A phenylalanine on a β-strand marks the middle of this site on a methyltransferase from Actinomycetota. The starting design, a 70-residue minibinder, paired its own strand with that one and laid a helix alongside. All structures and binding effects described here were computed, and none was measured.

Target: MNVLRDTHRALVPGGLLLDFHPISPPWPRVVARSGELGELRYQQFLDDLRATEGGMAETVRLGLFEPVASRTHEIAEHYDDPDDLLETWSNDEEEWMSVELERRLRSTAGPVDVVERLVFRLYRRLDVS

Starting binder: PSYRFYRFFFGDDLDDLDDLDFEELDDGIFYNPETGIVFVNLNSLGFSAEDFDIDEAEEIALEILENYLR

Folding the sequences together gives this model.
Amino acid sequence: MNVLRDTHRALVPGGLLLDFHPISPPWPRVVARSGELGELRYQQFLDDLRATEGGMAETVRLGLFEPVASRTHEIAEHYDDPDDLLETWSNDEEEWMSVELERRLRSTAGPVDVVERLVFRLYRRLDVS
Amino acid sequence: PSYRFYRFFFGDDLDDLDDLDFEELDDGIFYNPETGIVFVNLNSLGFSAEDFDIDEAEEIALEILENYLR
């Protein structure tokens, strides 16, 4: 039993679920005052995205939730220091950072942004038995 | 970190959620860092489900992300 079934059970009638996550492609872009430095790419994210979308689609097919609305827009995550971006996006489990992008970041002074696309999907809890 | 999946549940009742370890971020706002689930009590925010649409949901979710989930 997945988290979505447990949550459906816990919500009262008329409760709402907002499924909120990034969507790629396009991949996140790293932008400095000098211009765009490159993209953050992680191929396995596509598997996670497919699993998330598949899970919600299954709840809809089972009559647990119904889609109400959907929206997409960009968000910028600001870093005063490129080293903070490097620390945040470099980890052992996910290989977002290419060697070339890392090199450009280490040569950059001043703030950088990561620009990413987000999707918001609103669902209504259905009373089913 | 960034680039995470979040699910925000908006409703009137907090006590029916599973025995997962929720952390209260603010009055009526609960977060489980292991699952990424946020539960928001609409009564604590002054909403009913009837008056709550994607505009409010998006605004609240982005505010919670910015202020508590960075």

That phenylalanine is the target's Phe20. Each mutant was compared with the baseline, the best design up to that point. Edits always refer to the binder.

The first mutant was F9I/A57N. Binder strand residue Phe9 lay against target Thr7, Leu11 and Leu17, and helix residue Ala57 against target Leu18. Predicted affinity decreased. Ile9 missed Leu11, Asn57 found no stable partner, and the backbone hydrogen bond from binder Phe10 to target Leu16 disappeared. Either edit may have disturbed the strand pairing.

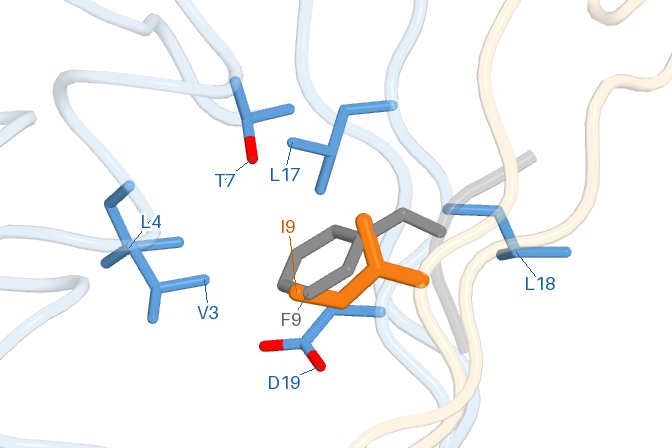
F9I near target Thr7 and Leu17, with the old binder overlaid on the new pose; the old side chain is gray, the new one orange and the target's residues blue. These views use one predicted model apiece and draw its polar contacts as dashes; only those that persist from model to model count as bonds in the text.

In T35M/E58L, binder loop residue Thr35 had touched target Val3, while Glu58 on the helix formed a salt bridge with target Arg71, hydrogen-bonded to His73 and touched Phe120. The pair was predicted to be neutral and was not kept. Met35 stayed on Val3, and Leu58 met Leu18, Arg71 and Phe120. Nonpolar contact may have offset the lost polar bonds.

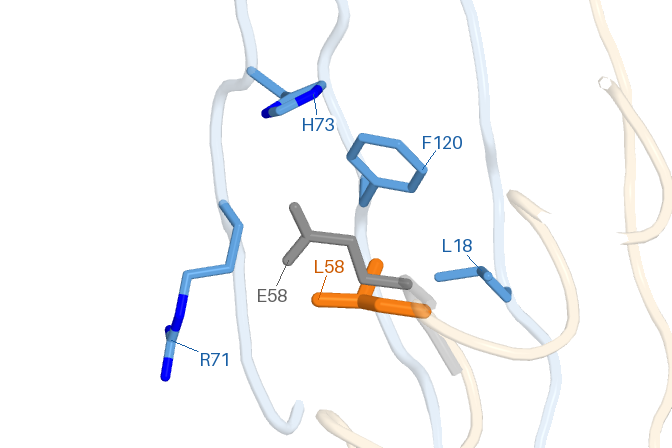
E58L with target Leu18, Arg71, His73 and Phe120.

A61L/L65I altered the binder helix, where Ala61 grazed target Leu18 and Phe20, and Leu65 rested on Phe20. Predicted affinity was essentially unchanged. Leu61 reached Leu18 and Phe120, and Ile65 held Phe20, but binder Tyr3 lost target Pro22, Ser24 and Pro28, perhaps cancelling any gain.

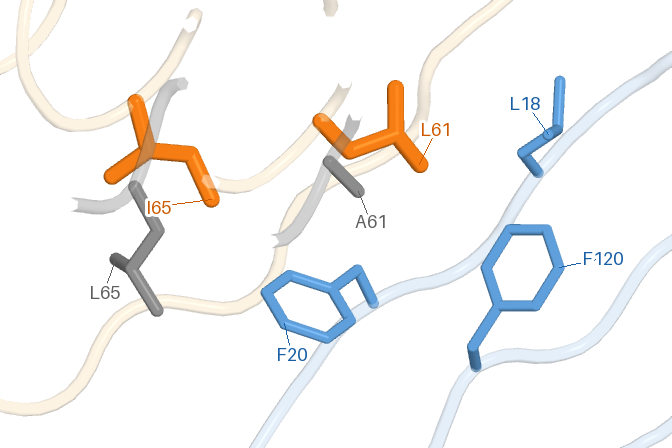
A61L and L65I with target Leu18, Phe20 and Phe120.

F5P/F8Y replaced two binder aromatics. Loop residue Phe5 sat among target His21, Phe45, Asp48, Leu49 and Thr52, while strand residue Phe8 paired its backbone with target Leu18 and touched Phe20. The mutant was predicted to be strongly deleterious. The binder shifted, and neither new residue held a lasting contact. Proline lacks both an aromatic ring and a backbone NH, though the added hydroxyl of Tyr8 could also have contributed.

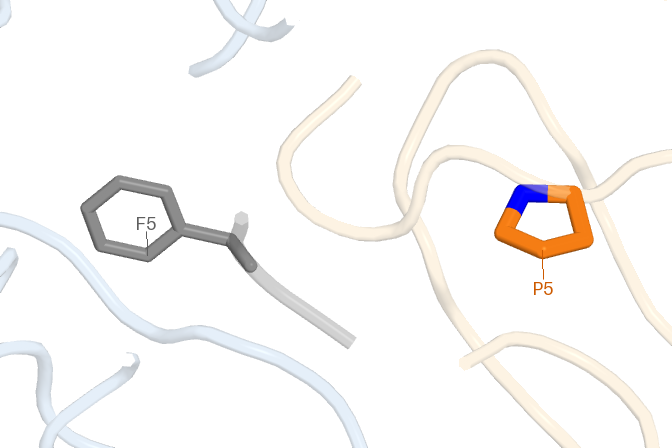
F5P with the old binder overlaid on the new pose; no target residue is near enough to be drawn.

F5K/F9I changed binder Phe5 in that same pocket, together with Phe9 beside target Thr7, Leu11 and Leu17. Predicted affinity fell. Lys5 touched His21 and hydrogen-bonded to Thr52 but gave up Phe45, Asp48 and Leu49, while Ile9 lost Leu17. A flexible, charged chain probably suited the partly nonpolar pocket poorly, although F9I had also appeared in an earlier unfavorable mutant.

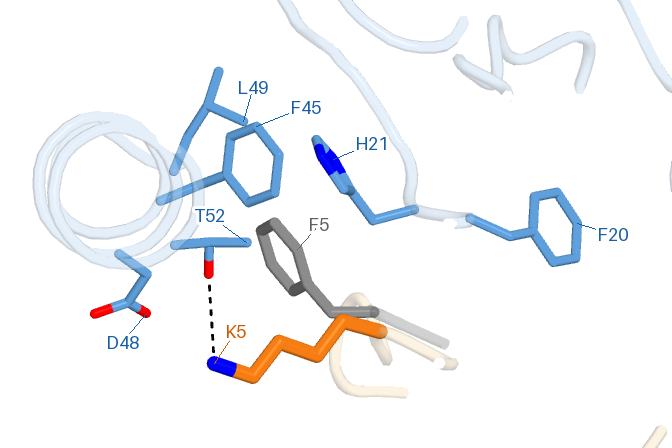
F5K with target His21, Phe45, Asp48, Leu49 and Thr52.

F8N/I37F involved binder Phe8, partner of target Leu18 and Phe20, and Ile37, a strand residue touching target Val3. The edits were predicted to be deleterious. In a shifted pose, Asn8 was disengaged and Phe37 lay against His21, Leu49 and Thr52, where binder Phe5 had been. Binder Tyr6 lost its backbone bond to Phe20, suggesting that the original strand pairing had given way.

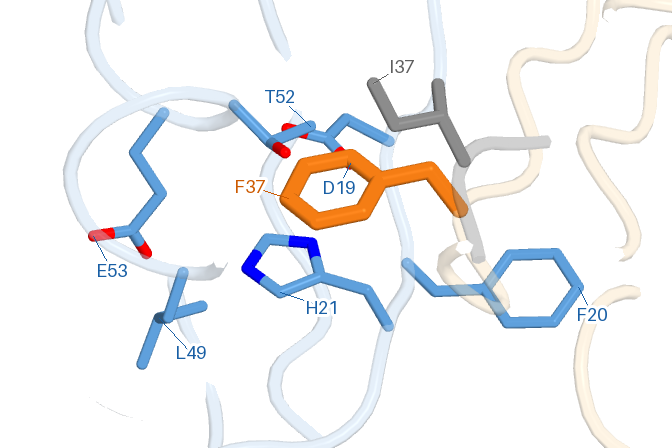
I37F near target His21, Leu49 and Thr52, with the old binder overlaid on the new pose.

F9N/D53Y exchanged binder Phe9, against target Thr7, Leu11 and Leu17, and loop residue Asp53, which only brushed target Leu122. Predicted affinity held level, so the starting design remained the baseline. Asn9 kept Leu11 and Leu17, while Tyr53 leaned on Leu122 and hydrogen-bonded to the backbone of target Val68. Either the ring at position 9 was dispensable or Tyr53 compensated for it.

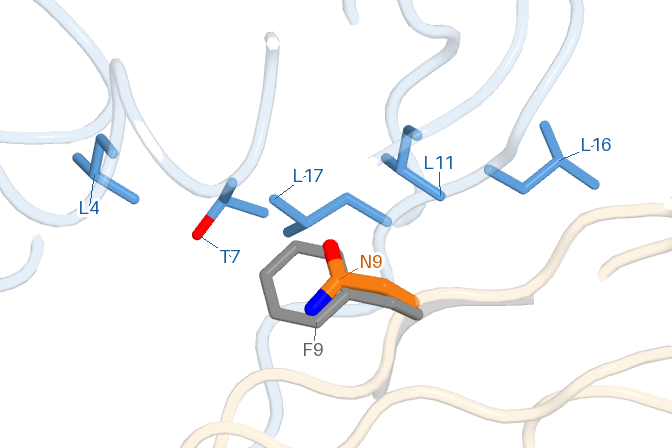
F9N with target Thr7, Leu11 and Leu17.

S2P/A49I changed two binder loops. Ser2 had hydrogen-bonded to target Glu77, and Ala49 sat at the fringe of target Gly14 and Leu16. Predicted affinity increased, and this mutant became the baseline. Pro2 settled against target Thr88 and Trp89, while Ile49 covered Gly14, Gly15 and Leu16. Both added nonpolar contact at the margins, and proline may also have stiffened the terminus, but their shares could not be separated.

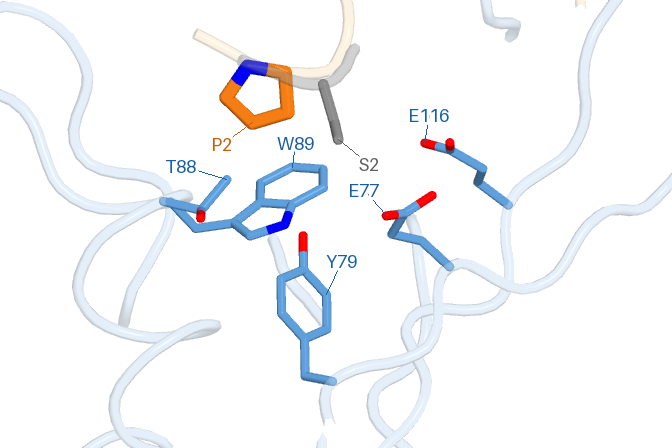
S2P with target Glu77, Thr88 and Trp89.

F5I/L62I edited binder Phe5, in the pocket by target His21 and Leu49, and helix residue Leu62, which spanned target Phe20 and Phe120. The result was a decrease in predicted affinity. Ile5 retained most of the pocket but not Leu49, and Ile62 lost Phe20. Both replacements were hydrophobic, so shape and reach were the likelier problem.

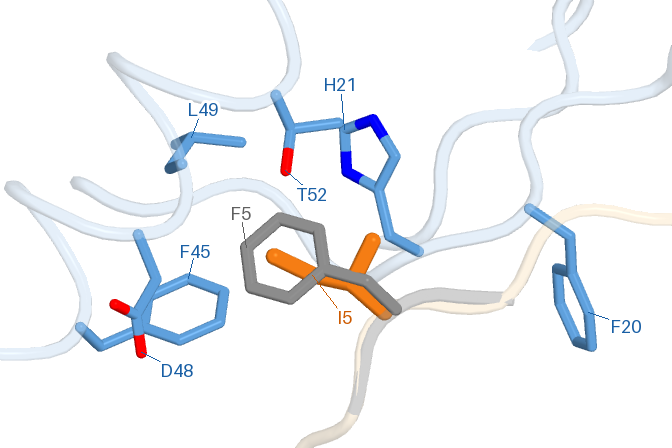
F5I with target His21, Phe45, Asp48, Leu49 and Thr52.

In F9A/L65Y, binder Phe9 had touched target Thr7, Leu11, Leu17 and, in this baseline, Phe65; binder Leu65 had touched target Phe20. The combination was predicted to be beneficial and was carried forward. Ala9 kept only Leu11, but binder Phe39 gained target Thr7 and Ala10. Tyr65 stayed on Phe20 and hydrogen-bonded to target Glu77. The small alanine may have let the target's helix approach Phe39, though the tyrosine could equally explain the gain.

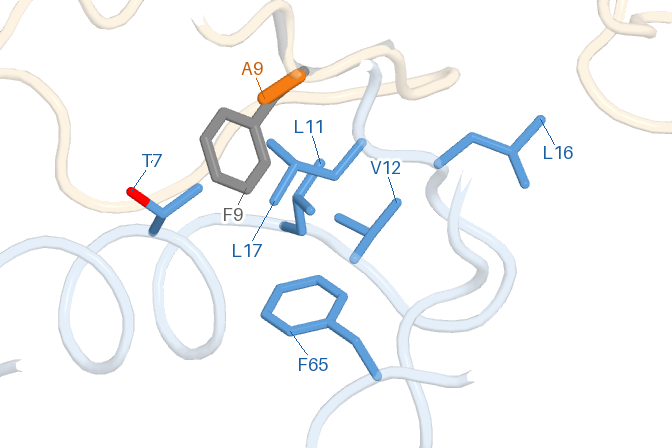
F9A with target Thr7, Leu11, Leu17 and Phe65.

F5H/E58K replaced binder Phe5, in its pocket, and Glu58, the partner of target Arg71, His73 and Phe120. The predicted effect was neutral, and the baseline stood. His5 kept His21, Leu49 and Thr52 and hydrogen-bonded to target Asp19, while Lys58 touched only Phe120. A compact polar ring may have been a passable substitute for phenylalanine, unless Lys58 masked its cost.

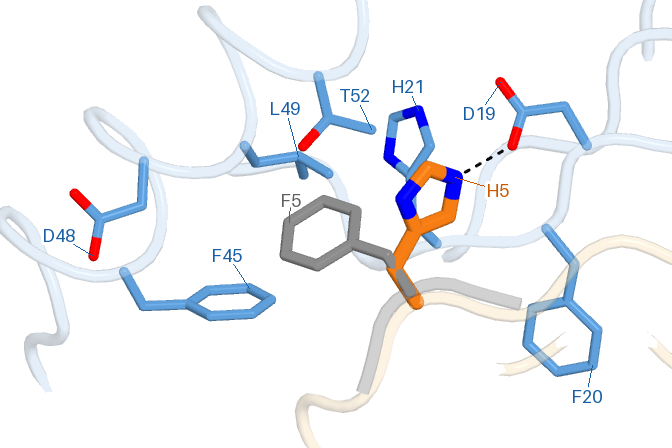
F5H with target Asp19, His21, Leu49 and Thr52.

Y3V/E58K paired the same edit of binder Glu58 with one at loop residue Tyr3, which lay among target Pro22, Phe45, Trp89, Trp96 and Glu116. Predicted affinity rose, making this the new baseline. Val3 of the binder met target Phe20, Pro22 and Leu118 and made a backbone hydrogen bond to Glu116. Lys58 again touched only Phe120, while binder Leu62 reached target His73 and Tyr65 reached Ile75. The smaller valine plausibly let the loop sit closer, but it was never tested alone.

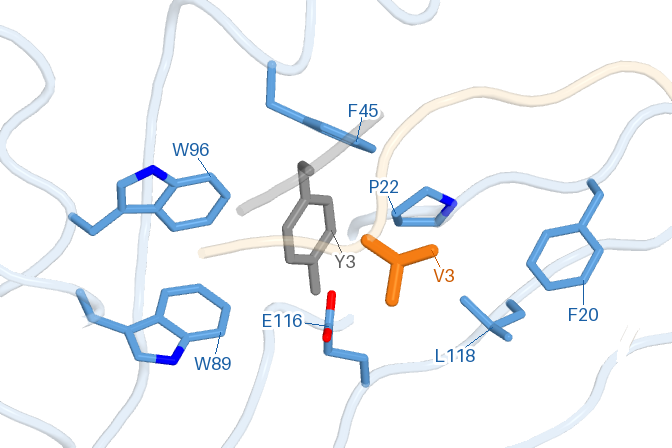
Y3V with target Phe20, Pro22, Trp89, Glu116 and Leu118.

F39L/A57S changed binder strand residue Phe39, against target Thr7, Ala10 and Leu11, and Ala57, against target Leu18. It was predicted to be neutral and was not adopted. Leu39 made no persistent target contact, and Ser57 only skimmed Leu18 and Leu122. The contacts did not explain why these losses cost so little.

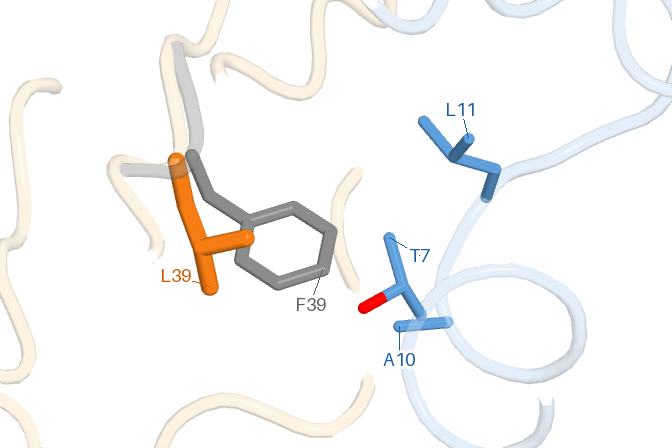
F39L with target Thr7, Ala10 and Leu11.

In F8A/L14E, binder Phe8 had engaged target Leu18 and Phe20, and loop residue Leu14 lay loosely by target Ala10, Leu11 and Val12. Predicted affinity declined. Ala8 preserved the backbone bond but no longer covered Phe20, Glu14 had no regular partner, and binder Asp15 lost its backbone bond to Ala10. Strand pairing alone may have been insufficient, although the added charge could also have unsettled the loop.

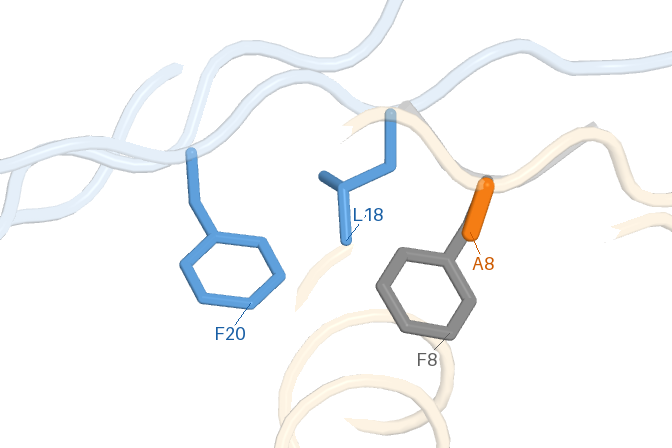
F8A with target Leu18 and Phe20.

F39W/A61F enlarged binder Phe39, on target Thr7, Ala10 and Leu11, and Ala61, now on target Phe20. These edits were predicted to be deleterious. Trp39 lost Thr7. Phe61 touched Phe20 and Phe120, but binder Phe8 lost Phe20 and Ala9 lost Leu11. The larger rings may have crowded out their neighbors.

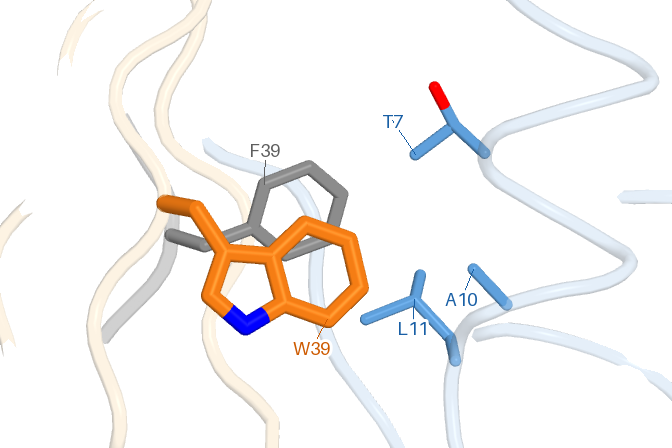
F39W with target Thr7, Ala10 and Leu11.

F5Y/A9V changed binder Phe5, whose pocket now included target Pro22, and Ala9, beside target Leu11. Predicted affinity decreased sharply, and the pose moved. Tyr5 hydrogen-bonded to Asp19 but left Pro22, Phe45 and Asp48, while Val9 traded Leu11 for Thr7 and Leu17. The binder's Val3 also lost its bond to target Glu116. His5 had made similar contacts in a neutral mutant, so tyrosine's greater length or valine's branching may have been responsible.

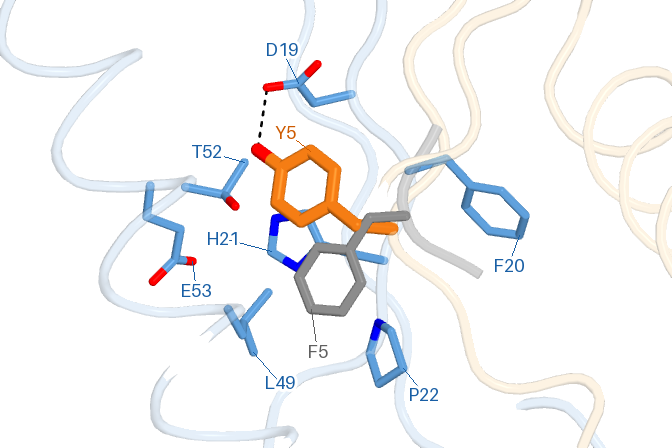
F5Y near target Asp19, His21, Leu49 and Thr52, with the old binder overlaid on the new pose.

The best design overall carried S2P/Y3V/F9A/A49I/E58K/L65Y. Its predicted affinity was far higher than that of the start, and its interface was modelled with confidence.

Final binder: PPVRFYRFAFGDDLDDLDDLDFEELDDGIFYNPETGIVFVNLNSLGFSIEDFDIDEAKEIALEIYENYLR

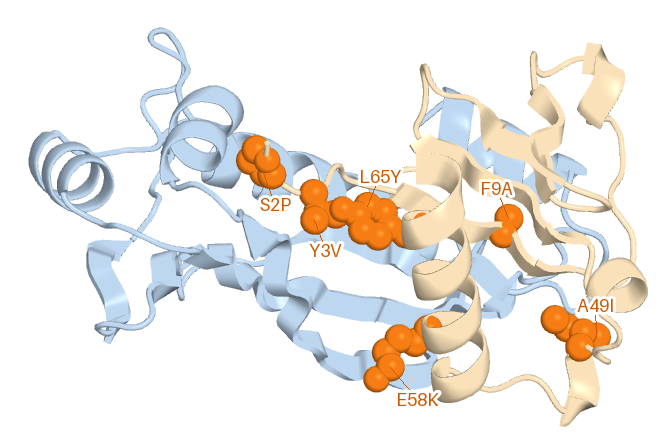
The final complex, with the target pale blue, the binder pale orange and the side chains that differ from the start shown as orange spheres.

The predictions favored a binder strand whose residues 6, 8 and 10 paired with the backbone of target Phe20, Leu18 and Leu16, with binder Arg7 forming a salt bridge to target Asp19. Binder Phe5 suited the pocket around target His21, Phe45 and Leu49, where only histidine was replaced in without a predicted loss. Target Phe20 was best surrounded by binder Tyr6, Phe8, a small Ala61, Leu62 and Tyr65. At the margins, the favored binder residues were nonpolar: Pro2 by target Trp89, Val3 by Leu118, Ile49 by Leu16, and Ala9 by Leu11. Binder position 58 did not need its salt bridge to target Arg71.

Because edits came in pairs, the cautions are inferences. The predictions argued against replacing binder Phe8, against proline, lysine, isoleucine or tyrosine at position 5, against β-branched residues at 9, and against enlarging 39 and 61 together.